Biochemist: The target is probable chemoreceptor glutamine deamidase CheD 1, and the binder is a small designed protein. Nothing here has been tested at the bench: the structures and every effect on binding are a model's predictions.
Target sequence: MGDVIVSISDFRVSNNVGDILVTYALGSCIAVAIYDPKVKVGGLLHYMLPDSSLDVDKAKTTPGMFADTGIPLLFKACYSLGAQKKSMIVKVAGGASILDDTNFFRIGQKNIMMARKMFWKNNVLINGEDTGSNCNRTVRLEIKTGKVFVKSSGGPLREL
Starting binder, our first template: MTKEEAVRKVAKFIISLFKAAAPDVDEDDREGLRIMFIEEFDIAVFFVRQAFKRIGSSTITEEEFKEYLLQIKKKLSKDDDDDDDVEEI

This is the structural model for those sequences.
Amino acid sequence: MGDVIVSISDFRVSNNVGDILVTYALGSCIAVAIYDPKVKVGGLLHYMLPDSSLDVDKAKTTPGMFADTGIPLLFKACYSLGAQKKSMIVKVAGGASILDDTNFFRIGQKNIMMARKMFWKNNVLINGEDTGSNCNRTVRLEIKTGKVFVKSSGGPLREL
Amino acid sequence: MTKEEAVRKVAKFIISLFKAAAPDVDEDDREGLRIMFIEEFDIAVFFVRQAFKRIGSSTITEEEFKEYLLQIKKKLSKDDDDDDDVEEI
Repeated sequence: MGDVIVSISDFRVSNNVGDILVTYALGSCIAVAIYDPKVKVGGLLHYMLPDSSLDVDKAKTTPGMFADTGIPLLFKACYSLGAQKKSMIVKVAGGASILDDTNFFRIGQKNIMMARKMFWKNNVLINGEDTGSNCNRTVRLEIKTGKVFVKSSGGPLREL
Repeated sequence: MTKEEAVRKVAKFIISLFKAAAPDVDEDDREGLRIMFIEEFDIAVFFVRQAFKRIGSSTITEEEFKEYLLQIKKKLSKDDDDDDDVEEI
């Protein structure tokens, strides 16, 4: 009824309390969920790669694909709906080691590290983190409550 | 090898990983697992396409591809430097 699907390399923001922002099937990708409880504004980003320098042209057309371009856009979109940085609750999930046998890039690990770096350099705390391991994850953000839920295959729904 | 040959090798590898993982996951969750491996395939193909673009050739040797992957690995490892600028949020 209130599910708003967030696709890979994209983000959505909402101030509609009936909305649930959902992103599916995270492997090496990261979901960033942010929420300002004072104004009930939230956003959910699903980024694929850590650094836009990997493809500058792609970053121009699809900035949500990369952490370093997508995370700022997510926050700024929430600001346009009245959210404030100082009130933001931040939760991060994903970054599994799926292709670990190749071990070429460790994209999941690099995605986790880039999220942490982005927030650390911006003086923003990550209020909850469910990252790593070798599982898939589905992430839901309820705009009414700001609650973030994570479901891994084979496991129970968990509040993050 | 050609780009098609490289993509085919990646596809074969990803399929083998999915097949190894699928028995450990309940049947109800296997479609989610399949979609996740499609996502991982897209990530791998991104790097294959970048390698051919950078080298500027319709074919590359396995050694050239390996060298490219090592350069990207180094680039990704340098992002832990404290003096890197990041966009304000």

Biochemist: The first candidate makes four changes to the binder: F13→E on helix 1, L33→F and E40→N on helix 2, and D83→L in the C-terminal loop. How does it fare?

Structural biologist: It ranks far lower, so the template stays. In the template, binder E40 hydrogen-bonds to the target's S28, at both side chain and backbone, and packs against I98 and L99. The other three positions make only slight contact. The model finds no dependable placement for the candidate, so its new contacts can't be read. Asparagine is shorter than glutamate and uncharged, which may cost the S28 pairing, but four changes arrive together and none can be singled out.

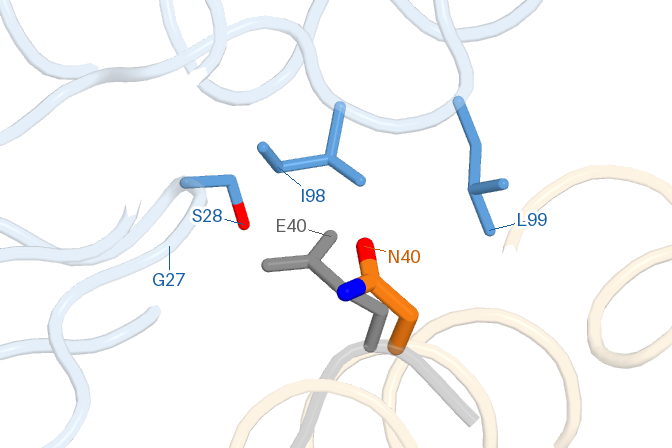
Close-up of E40→N in the binder, with the old side chain gray, the new one orange, and target residues G27, S28, I98 and L99 blue. Each close-up shows one of several predicted models, with close polar atoms joined by dashes; the text goes by what most predictions agree on, which may be fewer bonds.

Biochemist: Next, two changes on helix 2: E40→D and F47→I. Does keeping the acid at 40 matter?

Structural biologist: This candidate also ranks far lower, and the template is unchanged. Binder F47 packs on the target's L49, F105 and I107, while E40 holds S28 as before. Again the predicted placement is too uncertain to read. Aspartate keeps the charge but is a shorter side chain, and isoleucine lacks an aromatic ring; either could plausibly hurt, and this pair can't separate them.

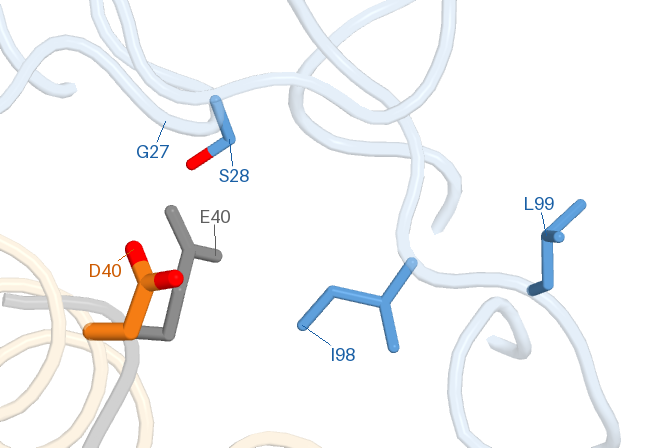
Close-up of E40→D in the binder, with target residues G27, S28, I98 and L99.

Biochemist: The next candidate carries V25→Q in the loop before helix 2, F47→I and K53→R on helix 2, and E87→I in the C-terminal loop. What happens?

Structural biologist: It ranks lower; nothing is carried forward. Binder E87 packs on the target's P72 and forms a salt bridge with K76, and its backbone hydrogen-bonds to N122. Isoleucine has no charge to offer K76, a likely part of the loss. F47→I is present too, though, while V25 and K53 have little or no contact to lose. The model doesn't place this candidate reliably.

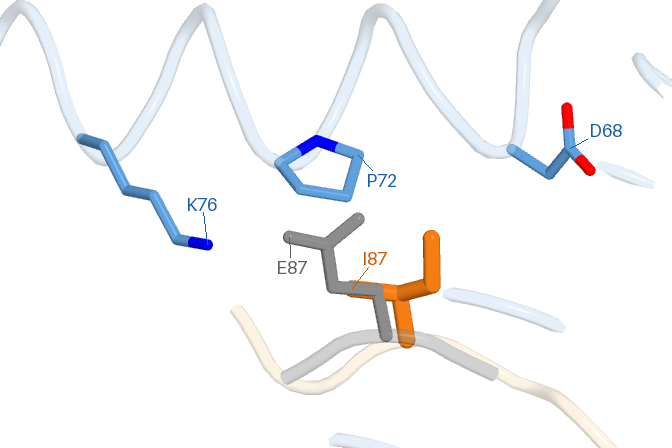
Close-up of E87→I in the binder, with target residues D68, P72 and K76.

Biochemist: Now F46→R and Q50→E, a turn apart on helix 2. Better or worse than the template?

Structural biologist: Worse, so the template holds. Binder F46 packs on the target's L49, L54 and D55, and Q50 packs on D55. Arginine swaps a greasy ring for a charged chain beside two leucines, and the new glutamate brings a negative charge towards D55, which is also negative. That repulsion is a reasonable suspicion, but the candidate has no trustworthy placement to check it against.

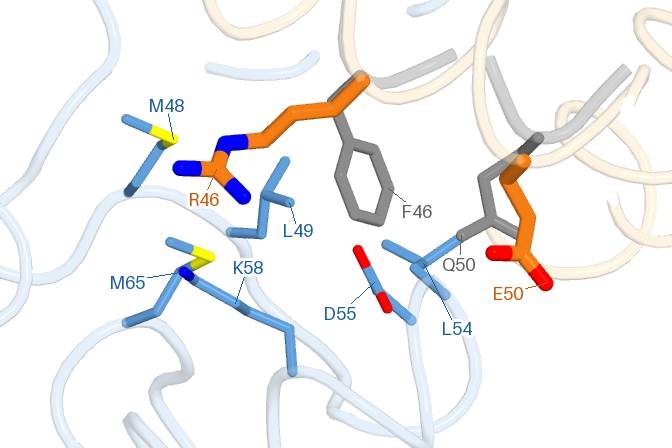
Close-up of F46→R and Q50→E in the binder, with target residues M48, L49, L54, D55, K58 and M65.

Biochemist: What about F47→L on helix 2 with E88→S in the C-terminal loop?

Structural biologist: The prediction is again a lower rank, and the template stays. F47 is the binder residue packed on the target's L49, F105 and I107, whereas E88 only grazes P72, K76 and N122. Leucine is greasy but not aromatic, so the flat ring may be what this pocket favors. The new pose isn't clear enough to confirm it.

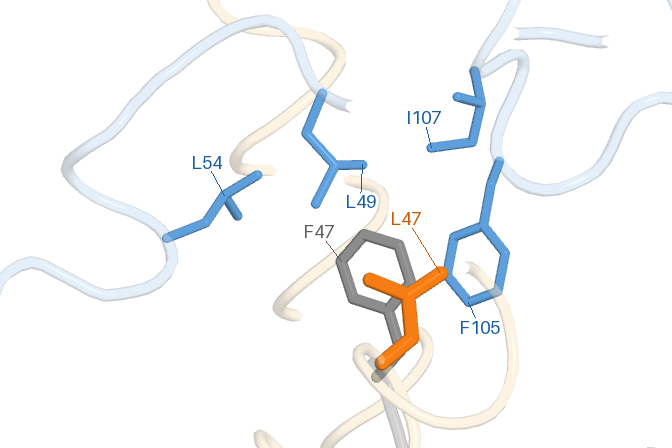
Close-up of F47→L in the binder, with target residues L49, L54, F105 and I107.

Biochemist: Moving to helix 3: K75→L and D80→Y. What does the model make of them?

Structural biologist: This candidate ranks higher and becomes the new template, with both changes kept. The contacts don't explain why. Binder K75 gives up a hydrogen bond to the backbone of the target's S53, and neither L75 nor Y80 gains a steady contact. Elsewhere, D29's backbone picks up a hydrogen bond to S153 and M36 packs on A25, while E39 loses its hold on G27 and C29.

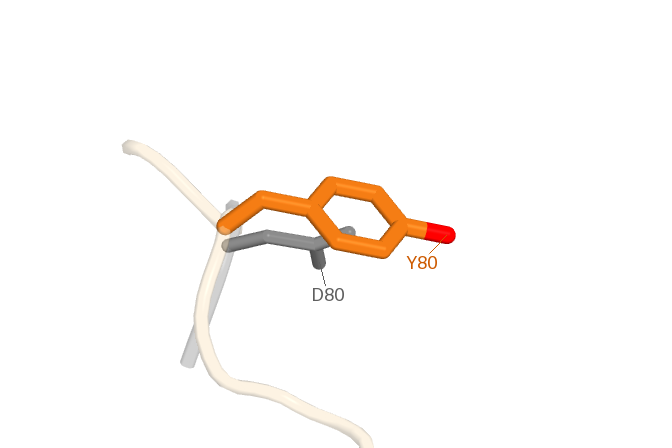
Close-up of D80→Y in the binder, where no target residue is close enough to be drawn.

Biochemist: On that template, A21→R on helix 1 and F37→Y on helix 2. Any effect?

Structural biologist: It is expected to help, and both changes join the template. Binder R21 now hydrogen-bonds to the backbone of the target's N134, where alanine had no steady contact. Y37 packs on I98 just as F37 did. G32's backbone also gains a hydrogen bond to N136. The longer, polar arginine reaching N134 is the likeliest contribution, though the pair was never split.

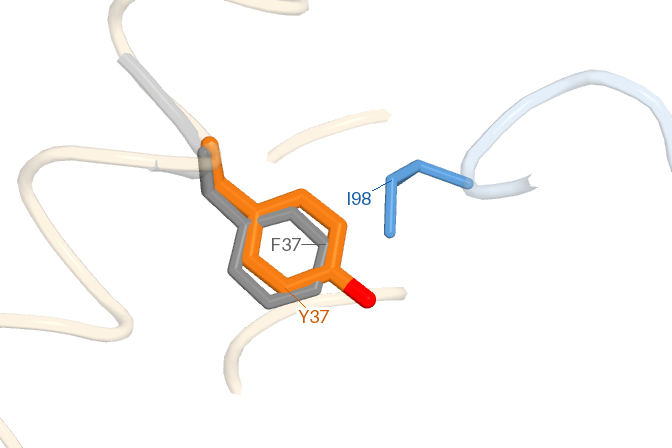
Close-up of F37→Y in the binder, with target residue I98.

Biochemist: Four changes now: E40→K and F47→V on helix 2, L69→V on helix 3 and I89→V near the C-terminus. How do they do?

Structural biologist: Far worse than the template, which remains in place. E40 pairs with the target's S28, F47 packs on L49, F105 and I107, and L69 packs on F104 and F105. I89 is buried among I71, P72, F75, F119, N122 and V124. The candidate's own contacts can't be read with confidence. Lysine reverses the charge at 40, and the three valines are all smaller than what they replace, so lost packing is a fair guess without a single culprit.

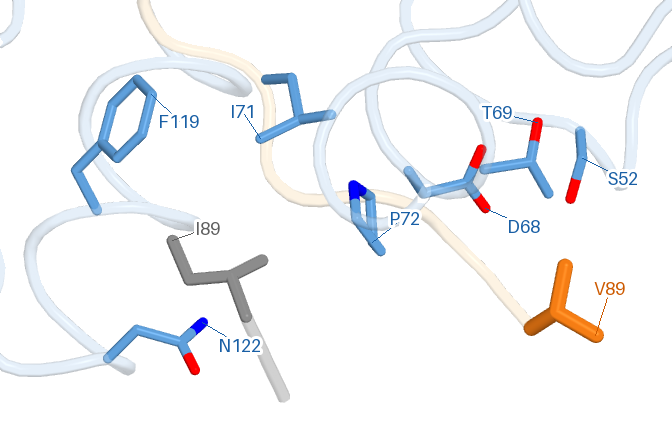
Close-up of I89→V in the binder, the variant laid onto the earlier design's pose, with target residues S52, D68, T69, I71, P72, F119 and N122.

Biochemist: I35→L on helix 2 and L76→A on helix 3 come next. Does the smaller side chain at 76 matter?

Structural biologist: The candidate ranks far lower, and neither change is kept. Binder L76 packs on the target's P50, L54, F105 and I107; A76 has no steady contact at all. L35 only grazes A25, which I35 packs on. R21 also loses N134, and the backbone hydrogen bonds from D29 and G32 disappear. Alanine is probably too small to fill leucine's place, although I35→L may share the blame.

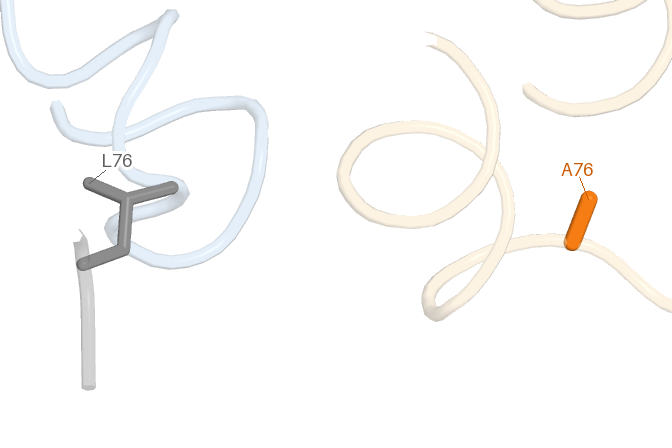
Close-up of L76→A in the binder, the old binder laid onto the new pose, where no target residue is close enough to be drawn.

Biochemist: And a milder trim on helix 3, I72→A with L76→V?

Structural biologist: That ranks lower as well, leaving the template as it is. Binder I72 packs on the target's L54 and F105, and A72 loses both. V76 keeps L54 and packs on K110, but gives up P50, F105 and I107. Both side chains shrink, so the simplest reading is a thinner greasy contact; which one costs more is unknown.

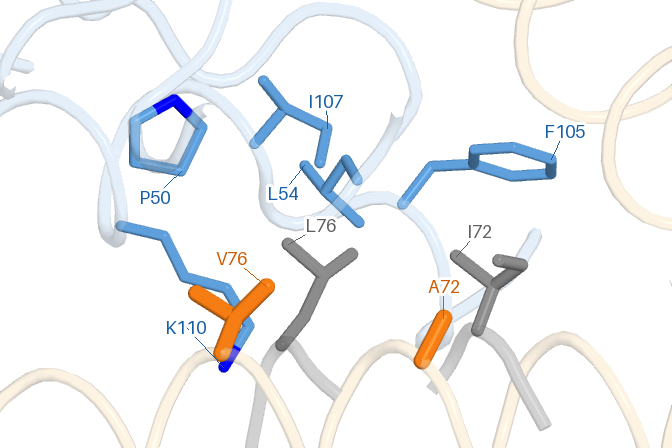
Close-up of L76→V and I72→A in the binder, with target residues P50, L54, F105, I107 and K110.

Biochemist: The next set is spread out: D26→P in the loop before helix 2, D28→E at the start of that helix, K73→N on helix 3 and V86→I in the C-terminal loop. What is predicted?

Structural biologist: A higher rank, so all four changes enter the template. Binder I86 keeps V86's packing on the target's M118 and K121 and adds K117, in line with its extra bulk. N73 trades packing on F104 for a hydrogen bond to K110. P26 just brushes G154, and E28 touches nothing steadily. F47 also reaches L54, while K53 loses a salt bridge with D55. The gain belongs to the set, not to any one change.

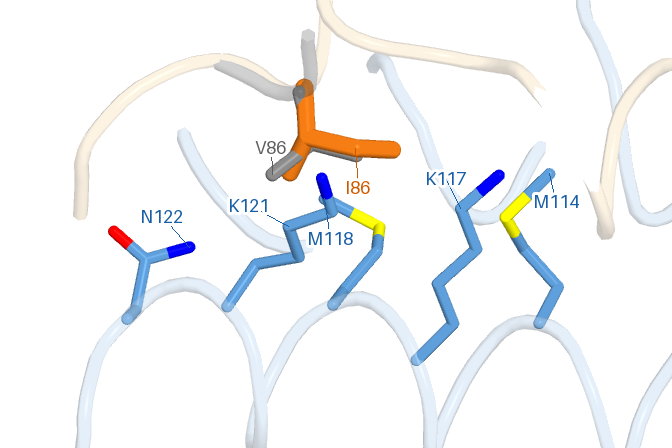
Close-up of V86→I in the binder, with target residues M114, K117, M118, K121 and N122.

Biochemist: Back to position 40, with E40→W on helix 2, D82→N on helix 3, and D84→E and E87→A in the C-terminal loop. How does this one rank?

Structural biologist: Far lower; the template is kept. Binder W40 packs on the target's I98 and L99 but loses both hydrogen bonds to S28. A87 still packs on P72 and keeps its backbone bond to N122, yet the salt bridge with K76 is gone. Positions 82 and 84 had only slight contacts. D29 also loses its salt bridge with K151, and R21 loses N134. Greasy contact seems a poor substitute for these polar pairings, though the four changes can't be untangled.

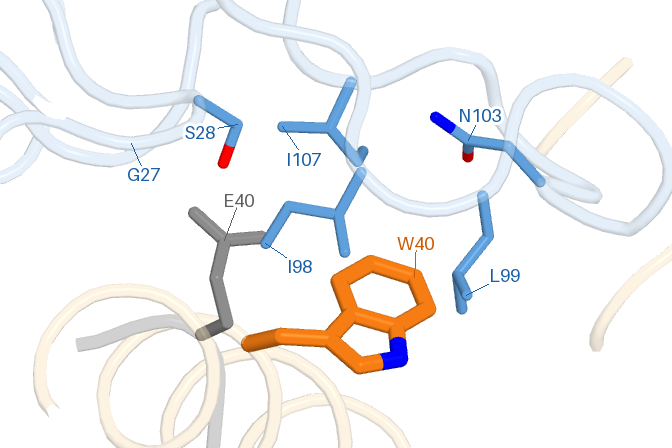
Close-up of E40→W in the binder, with target residues G27, S28, I98, L99, N103 and I107.

Biochemist: Larger side chains next: I35→Y and I43→W on helix 2, with L69→M on helix 3 and D83→Y in the loop. Do they fill the surface better?

Structural biologist: The candidate ranks lower, and the template stands. That is despite new contacts: binder W43 hydrogen-bonds to the target's S28 and packs on L99 and I107 as well as M48, and Y83 packs on M114 and K117. M69 keeps F105, but Y35 only skims A25. The backbone hydrogen bonds from D29 to S153 and G32 to N136 vanish. Perhaps the added bulk disturbs the fit nearby; the contacts don't settle it.

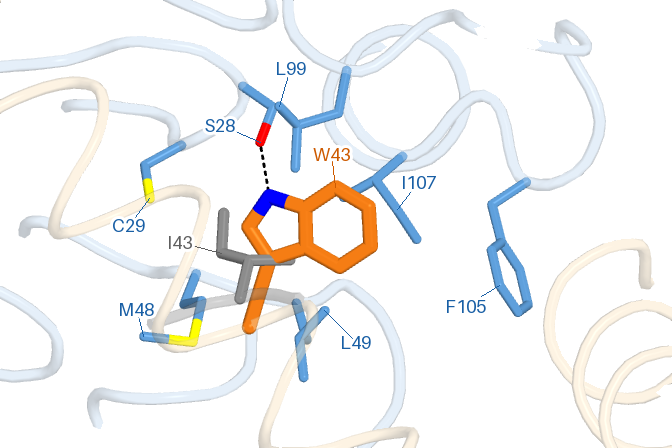
Close-up of I43→W in the binder, with target residues S28, C29, M48, L49, L99, F105 and I107.

Biochemist: Then D29→E and I43→V on helix 2, L76→K on helix 3 and E88→N in the C-terminal loop. Is a longer acid at 29 as good?

Structural biologist: As a set, they rank lower, and none is adopted. Binder E29 keeps the salt bridge with the target's K151 and the hydrogen bond to the backbone of G154, but its own backbone no longer bonds to S153. V43 adds I107 to M48. K76 still packs on L54 but exchanges P50 and K110 for D51. A charged lysine where a greasy leucine sat is the plainest suspect, not a proven one.

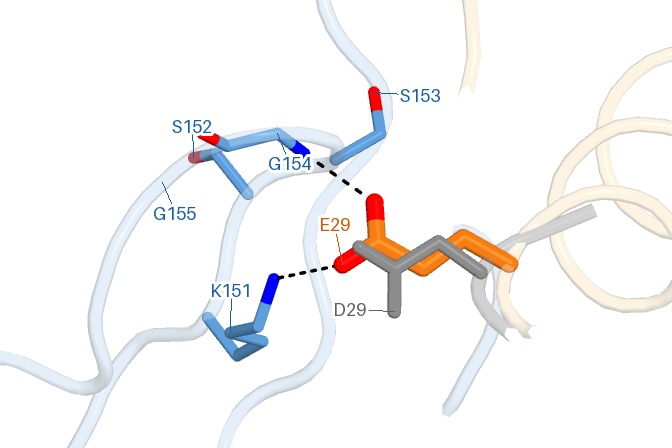
Close-up of D29→E in the binder, with target residues K151, S152, S153, G154 and G155.

Biochemist: Position 29 again: D29→N and F46→Y on helix 2, Y80→H on helix 3 and D83→R in the loop. Where does that land?

Structural biologist: Far below the template, which doesn't change. Binder N29 still packs on the target's S153 but loses the salt bridge with K151 and the hydrogen bonds to S153 and G154. Y46 gains a hydrogen bond to D55 but drops L54. Y80, which in this template packs on M114 and K117, becomes a histidine that scarcely meets K117. R83 makes only slight contact with D51. Uncharged asparagine can't form a salt bridge with K151, probably part of the cost.

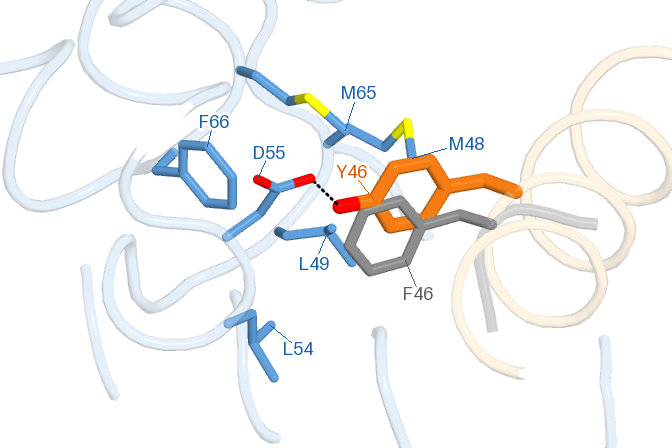
Close-up of F46→Y in the binder, with target residues M48, L49, L54, D55, M65 and F66.

Biochemist: Now F41→L on helix 2 with L76→A on helix 3. Same effect as the earlier alanine?

Structural biologist: The direction is the same: it ranks lower, and the template is retained. Binder A76 keeps K110 of the target but loses P50 and L54. Position 41 has no steady target contact before or after, so the smaller side chain at 76 is the likelier cause. F41→L could still act through the binder's own fold.

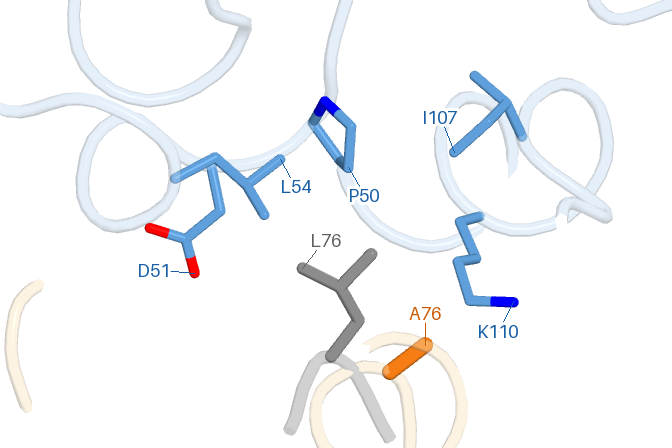
Close-up of L76→A in the binder, with target residues P50, D51, L54, I107 and K110.

Biochemist: And E39→N on helix 2 with E88→P in the C-terminal loop?

Structural biologist: The two designs rank about level, so the template is kept. Binder E39 hydrogen-bonds to the target's H46 and the backbone of G27, and packs on I8, L26 and C29. N39 keeps I8 and bonds to the backbone of A25 instead. P88 makes the same light touches as E88, though E87's backbone loses N122. The new bond to A25 may offset some losses; the contacts alone wouldn't predict a tie.

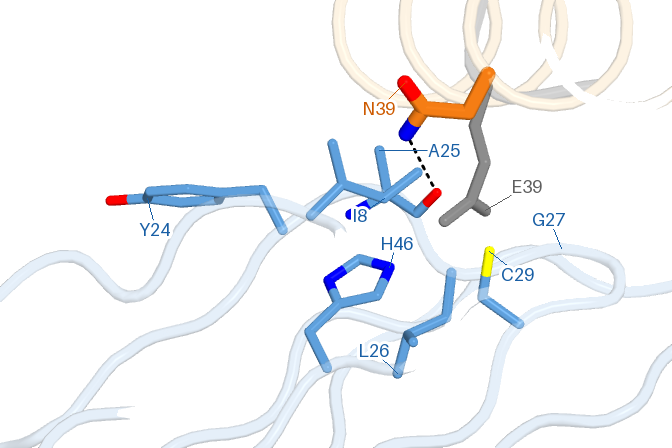
Close-up of E39→N in the binder, with target residues I8, Y24, A25, L26, G27, C29 and H46.

Biochemist: So which design finishes on top?

Structural biologist: The current template, carrying A21→R, D26→P, D28→E, F37→Y, K73→N, K75→L, D80→Y and V86→I. It is predicted to rank far above the starting binder.
Best binder: MTKEEAVRKVAKFIISLFKARAPDVPEEDREGLRIMYIEEFDIAVFFVRQAFKRIGSSTITEEEFKEYLLQINKLLSKDYDDDDDIEEI

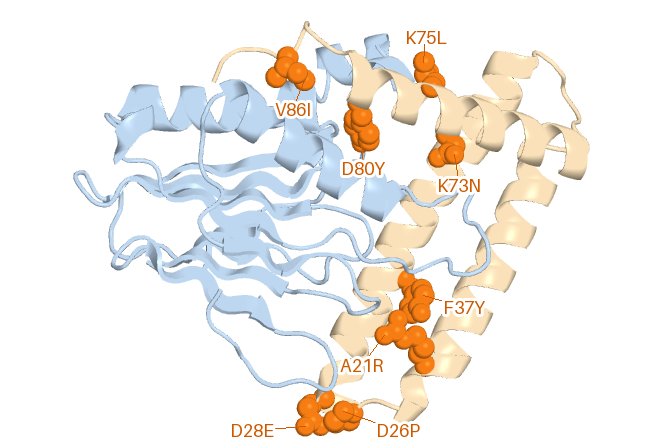
The whole final complex, with the target pale blue, the binder pale orange, and the side chains that differ from the start shown as orange spheres.

Biochemist: What does this target want from a binder, then?

Structural biologist: The predictions favor a greasy core ringed by well-placed charge. At binder position 47 they favor phenylalanine against the target's L49, F105 and I107: isoleucine, leucine and valine all sit in losing candidates. F46 also looks worth keeping, as arginine and tyrosine both appear in losing sets. On helix 3, L76 should stay a full-sized greasy residue; alanine, valine and lysine all come with lower ranks. I72 and I89 look similar, on thinner evidence.

Biochemist: And the polar positions?

Structural biologist: Glutamate at 40 is favored for the target's S28; asparagine, aspartate, lysine and tryptophan all appear in candidates ranked far lower. Aspartate at 29 suits K151 and the S153–G154 stretch, and glutamate at 87 suits K76. Position 39 looks more forgiving. R21, reaching N134, and I86, packing beside K117, belong to sets that rank higher.

Biochemist: What should a designer avoid?

Structural biologist: Trimming the greasy residues, removing the acids at 40, 29 and 87, and assuming that more contact means a better rank: W43 gains contacts in a candidate that still loses. Most changes travel in company, so these are leanings, and single changes at 40, 47 and 76 would test them best.